The target was AmmeMemoRadiSam system protein A from Pseudomonadota, or possibly one domain of it. Its site combined hydrophobic strand residues (I127, F129, M171) with loops bearing F106 and charged side chains such as R39, K60, R103 and D108.

Target sequence: MSLTDAELGPRLLARARAAIEHALELGPAPTPDPDLAERGATFVTLTRDGRLRGCIGSLKPQRALGDDVAANAVSAALRDPRFAALTADEWPLIRVEVSLLGRAEFLDAKSEAEVLAQLKPGKDGVIFFNGCQQATFLPQVWEQLPEPRDFLAELKKKAGLRADYWSSAVMVATYPVRKWREGDT

The starting design was a 91-residue minibinder that engaged the site mainly through its second and third helices.

Starting sequence: GEEELLERNIKELYRLLFRVKEKIPKIIEKVPENPQLVGLLYFAQFLFKQAKDEDNEDAYEFFRRFVRALKKKHPEFSVKEAIEIVEKNAN

Folding the sequences together gives this model.
Amino acid sequence: MSLTDAELGPRLLARARAAIEHALELGPAPTPDPDLAERGATFVTLTRDGRLRGCIGSLKPQRALGDDVAANAVSAALRDPRFAALTADEWPLIRVEVSLLGRAEFLDAKSEAEVLAQLKPGKDGVIFFNGCQQATFLPQVWEQLPEPRDFLAELKKKAGLRADYWSSAVMVATYPVRKWREGDT
Amino acid sequence: GEEELLERNIKELYRLLFRVKEKIPKIIEKVPENPQLVGLLYFAQFLFKQAKDEDNEDAYEFFRRFVRALKKKHPEFSVKEAIEIVEKNAN
């Protein structure tokens, strides 16, 4: 039985929250959810007062969606190296966001211009491949880099290339991301 | 038909590359004049570092999509020829 987006989001958010509560010794472990048994890749983002407090996720589906969101939630709370481990006192101030990564599709593009024309600012994540040089940006990066040329230039740099690099060996894929945040309707 | 043969060859190439994955760096050194194959070999390394089991359906599907995109971008690329080259250089 597949879940609608209206059903899926609340379940993922609740599972992320329950996993963190369990790790903080504030509640029971989340029980298995057969509706979340298919493989999935998520990011869990924690904010405090509207600011980033932790963000950990998976770039490709390797485990059951329910397990992935739970594990990433705990990691975002306790094991994001940018932040101290979350405490029980802090927990009431935290908002949870879950991002679910969709299937990557390769762009039909023979040039950089064709790639740039197909990028969708604000919507898709982008994966860049050039031999052993590879990198990914989540859609959130569009907020800082709304122009496709700048977005792709920075992605190339993340892959270890010059901002203006291009060759016929480049392959670009995009993937949609569905996002749910606590406090949204 | 031709589509069924292509799909069969893509699966054969995937299984072959998984079987010889430890040799892929050496194969890359032997075929520098074939940039499409070199790119595919690097992509396979990327996949196999992430997917440890040959029967990982998500990895196979991503591989299949890469190969199809590669053929669309480079119509001269032959999956059957790639199999032959990999087999020759993996021994």
């Amino acid at each position: 039985m597949s879940l609608t987006d209206a059903e899926l989001g609340p379940r993922l958010l609740a599972r992320a929250r329950a996993a963190i509560e369990h790790a903080l010794e504030l509640g029971p472990a989340p029980t298995p959810d057969p509706d979340l048994a298919e493989r999935g890749a998520t990011f869990v983002t924690l904010t405090r007062d509207g600011r980033l407090r932790g963000c950990i996720g998976s770039l490709k589906p390797q485990r059951a969606l329910g397990d992935d969101v739970a594990a990433n939630a705990v990691s975002a709370a306790l094991r994001d190296p940018r932040f101290a481990a979350l405490t029980a006192d802090e927990w009431p101030l935290i908002r949870v966001e879950v991002s679910l990564l969709g299937r990557a599709e390769f762009l039909d593009a023979k040039s950089e211009a064709e790639v740039l024309a197909q990028l969708k600012p604000g919507k898709d994540g982008v994966i860049f491949f050039n031999g052993c040089q590879q990198a990914t940006f989540l859609p959130q990066v569009w907020e800082q880099l709304p122009e496709p040329r700048d977005f792709l230039a920075e992605l190339k740099k993340k892959a270890g290339l010059r901002a203006d690099y291009w060759s016929s060996a480049v392959m670009v894929a995009t993937y949609p991301v569905r996002k749910w945040r606590e406090g949204d309707t | 038909g031709e589509e069924e043969l292509l799909e069969r060859n893509i699966k054969e190439l995937y299984r072959l590359l998984f079987r010889v994955k430890e040799k892929i760096p050496k194969i890359i050194e032997k075929v520098p004049e074939n940039p499409q194959l070199v790119g595919l070999l690097y992509f396979a390394q990327f996949l196999f570092k992430q997917a440890k089991d040959e029967d990982n359906e998500d990895a196979y599907e991503f591989f299949r999509r890469f190969v199809r995109a590669l053929k669309k971008k480079h119509p001269e690329f032959s999956v059957k020829e790639a199999i032959e080259i990999v087999e020759k250089n993996a021994n």

All complexes were modelled, and the binding outcomes were predictions drawn from them rather than measurements. Each mutant was built from, and compared with, the best design so far, called the template.

## Mutant 1: K73F

Binder K73, on helix 3, lay against target S168 and hydrogen-bonded to the backbone of S168 and V170. In the predictions, K73F appeared to impair binding severely. No reliable pose emerged, but a phenyl ring cannot make those hydrogen bonds, which may explain the loss.

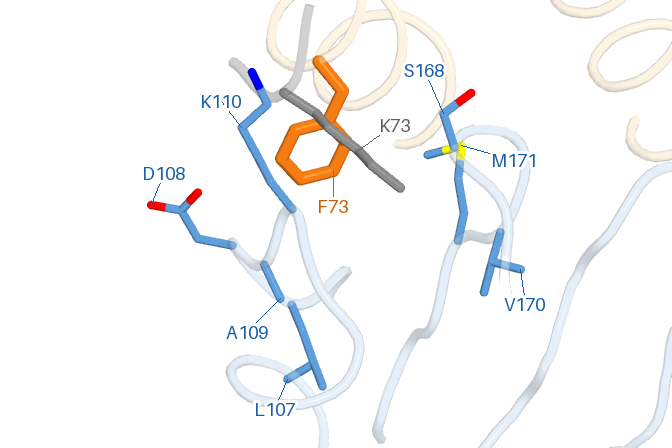
K73F near target S168 and V170, with the old side chain gray, the new one orange and target residues blue. In every panel, a dashed line is a polar contact in that particular model; the description keeps to bonds found in a majority of the models.

## Mutant 2: F62V

Binder F62, on helix 3, nestled among target A104, F106, I127 and F129. The F62V mutant's predicted grip was far looser than the template's. Its placement was uncertain; valine was probably too short to cover this hydrophobic patch.

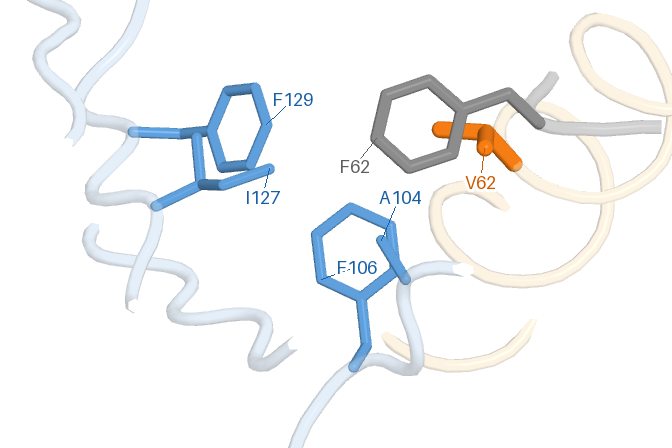
F62V with target A104, F106, I127 and F129.

## Mutant 3: F43L

On helix 2, binder F43 touched target F106 and F129. Modelling estimated that F43L diminished binding. Leucine kept F129 but lost F106, and contacts gained elsewhere did not compensate, suggesting that the ring helped by bridging both target aromatics.

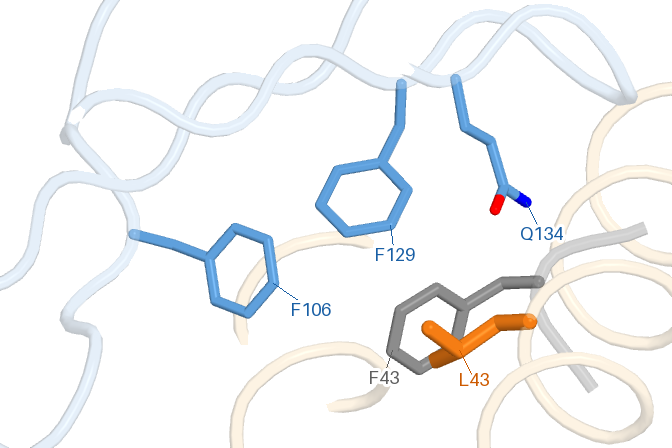
F43L beside target F106, F129 and Q134.

## Mutant 4: L47H

Binder L47, also on helix 2, had no lasting contact with the target. With L47H engineered in, the binder was expected to be a looser partner. No dependable pose was available to explain this, though a polar ring might have disturbed the binder's own packing.

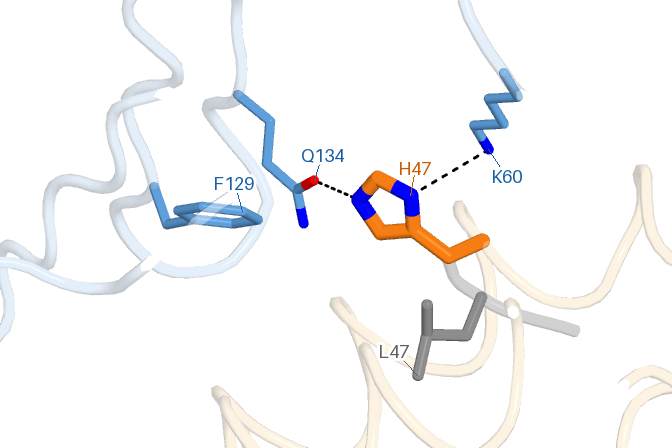
L47H with target K60, F129 and Q134.

## Mutant 5: F62I

This mutation put isoleucine in place of the binder ring that met target A104, F106, I127 and F129. F62I merited a look because it greatly impaired predicted binding. The pose was unresolved, but as with valine, a branched aliphatic chain seemed a poor substitute for a broad ring.

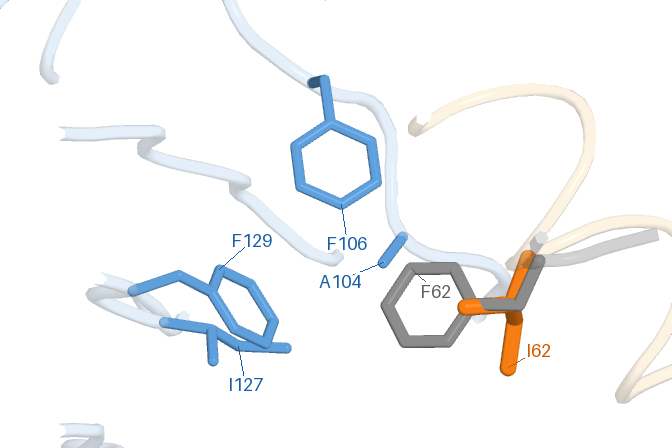
F62I among target A104, F106, I127 and F129.

## Mutant 6: N56Y

Binder loop residue N56 hydrogen-bonded to target R39. N56Y appeared to have no appreciable effect on computed binding. Tyrosine found no stable partner, while binder Q50 gained a backbone hydrogen bond to target K60, so the lost bond was perhaps dispensable or offset. The starting design remained the template.

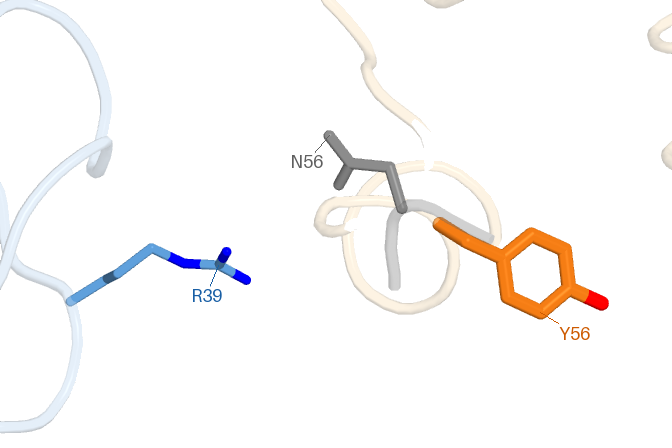
N56Y with target R39.

## Mutant 7: Q50D

In the same binder loop, Q50 rested against target K60. The Q50D mutant's predicted grip was far tighter, and it became the template.

The aspartate itself only grazed target Q62. However, binder F46 and K49 gained backbone hydrogen bonds to target K60, and F46 also packed against it. Some contacts disappeared, including the salt bridge from binder D58 to target R39. The benefit may have come from a resettling of the interface, with negative charge favored near the target's lysine.

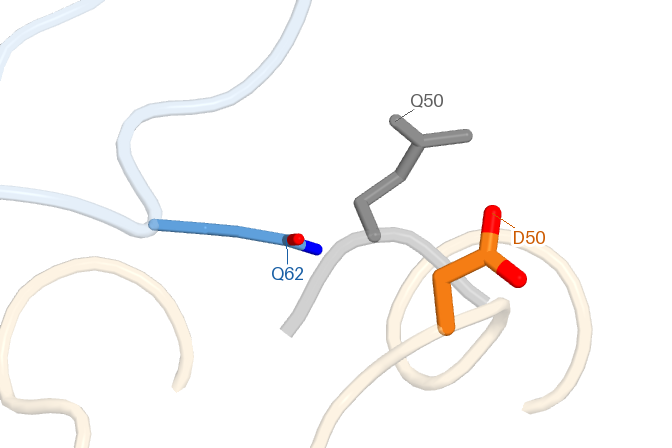
Q50D near target Q62, with the old binder laid onto the new pose.

## Mutant 8: F46W

Binder F46, on helix 2, touched target K60 and F129 and made a backbone hydrogen bond to K60. Modelling estimated that F46W boosted binding, and the mutation was carried forward.

Tryptophan kept those contacts, reached target L59 and Q134, and hydrogen-bonded to Q134, while binder Y42 lost its backbone bond to that residue. The larger indole probably filled the space between the target's loop and strands more completely.

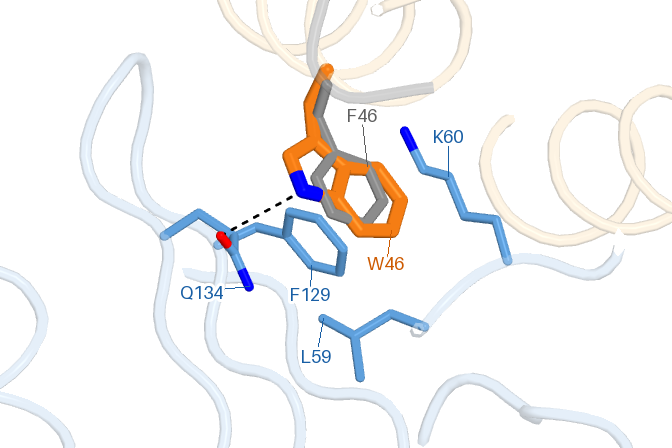
F46W among target L59, K60, F129 and Q134.

## Mutant 9: D58Y

Binder D58, on helix 3, leaned on target P61. With D58Y built in, the binder was predicted to be an essentially unchanged partner. Tyrosine touched both P61 and R39 of the target, but the added packing apparently brought no net benefit. The template kept aspartate.

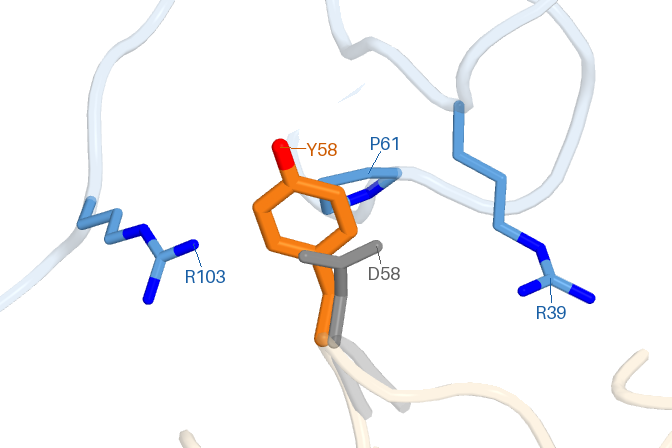
D58Y with target R39, P61 and R103.

## Mutant 10: D50N

Binder D50 only brushed target Q62. D50N was of interest because it weakened predicted binding. Asparagine made the same glancing contact, so contacts did not explain the result. Since the two side chains are nearly equal in size, charge probably contributed to aspartate's advantage.

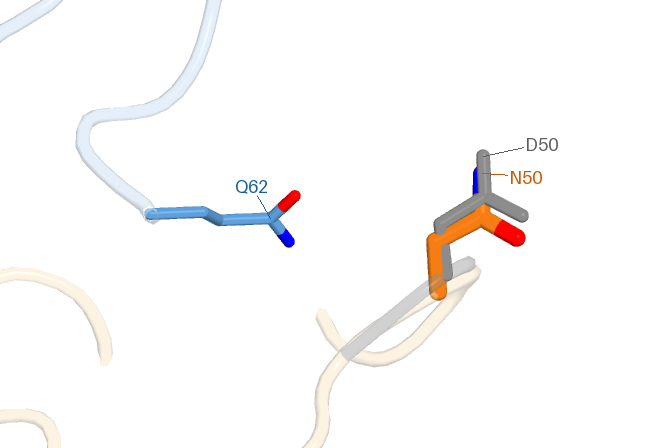
D50N beside target Q62.

## Mutant 11: K73S

Binder K73 still hydrogen-bonded to the target backbone at S168 and V170. K73S appeared to impair modelled binding. Serine bonded instead to the backbone of target A109. Taken with K73F, this suggested that the position needed both lysine's reach and its hydrogen-bonding tip.

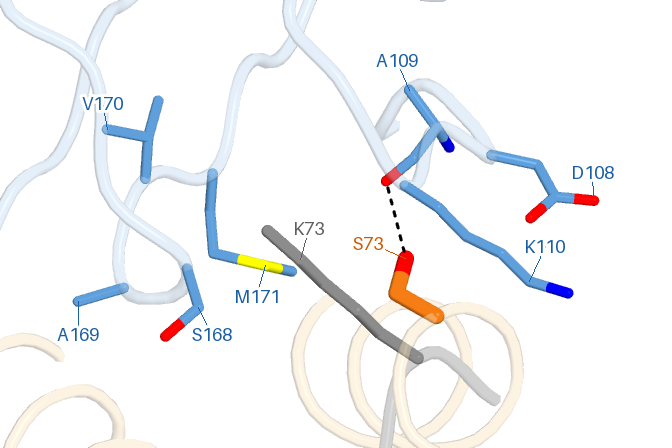
K73S with target A109, S168 and V170.

## Mutant 12: E57T

Binder E57, on helix 3, made only marginal contact with target R39. The E57T mutant's computed grip was about as tight as before, and the template was retained. Threonine was equally peripheral, which probably explained why removing the charge mattered little.

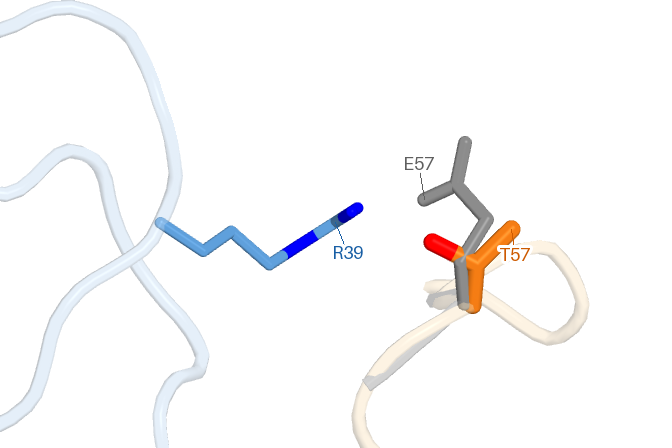
E57T near target R39.

## Mutant 13: F62V

Valine was tried again, now in a template whose F62 lay against target A104 and F106. Modelling estimated that F62V sharply diminished binding. Valine scarcely reached target R103, A104 and F106. New contacts elsewhere did not compensate, supporting the inference that the ring's bulk was needed.

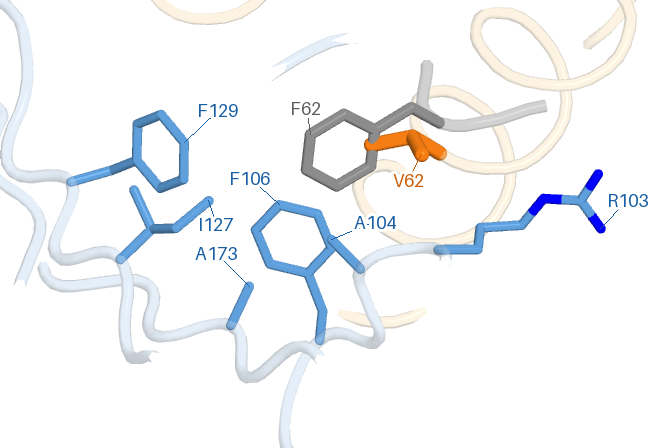
F62V with target R103, A104, F106 and their neighbors.

## Mutant 14: R65S

Binder R65, on helix 3, formed a salt bridge with target E105 and a hydrogen bond to the A104 backbone, and lay against the similarly charged target R103. With R65S introduced, the binder was expected to be a tighter partner, and this mutant became the template.

Serine touched target E105 and hydrogen-bonded to the F106 backbone. Target R103 gained a salt bridge with binder D58 and a contact with binder E61, although binder W46 lost its hydrogen bond to target Q134. Removing the competing positive charge probably freed R103 to meet the binder's acidic residues.

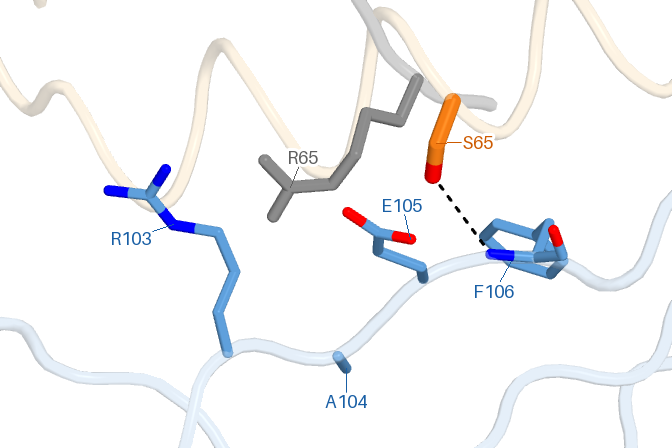
R65S beside target R103, A104, E105 and F106.

## Mutant 15: F66Y

Binder F66, on helix 3, contacted target F106 and M171. F66Y was worth noting because it left predicted binding about where it was. Tyrosine kept both contacts, suggesting that its hydroxyl was tolerated but added little. The template kept phenylalanine.

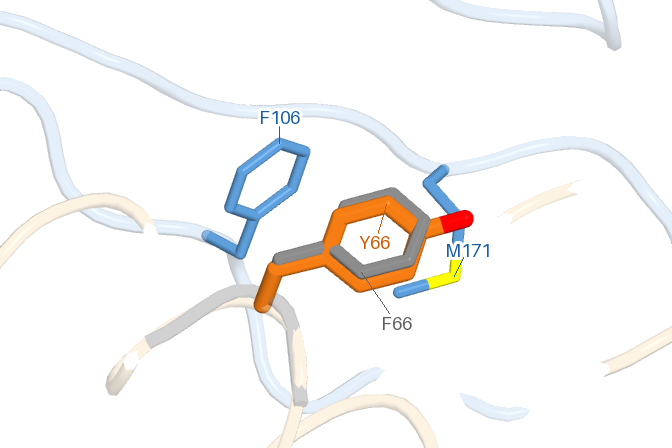
F66Y with target F106 and M171.

## The resulting design

The best design of the series was Q50D+F46W+R65S, predicted to bind far better than the start through a confidently modelled interface.

Final sequence: GEEELLERNIKELYRLLFRVKEKIPKIIEKVPENPQLVGLLYFAQWLFKDAKDEDNEDAYEFFRSFVRALKKKHPEFSVKEAIEIVEKNAN

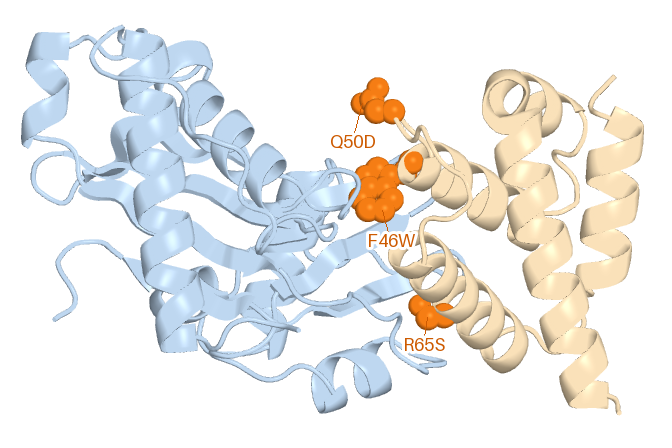
The final complex, with the target pale blue, the binder pale orange and the side chains of Q50D+F46W+R65S as orange spheres.

## What the target wanted

The predictions favored an aromatic binder core: F43, F62 and a phenylalanine or tyrosine at 66 around target F106, with W46 spanning target L59, K60, F129 and Q134. Around this core they preferred aspartate at binder position 50, a small neutral serine at 65, and lysine at 73 to reach the target backbone at S168 and V170. Binder positions 56, 57 and 58 each tolerated the one substitution tried.

They disfavored aliphatic replacements at binder positions 43 and especially 62, histidine in place of L47, neutral amides at 50, loss of K73, and an arginine crowding target R103.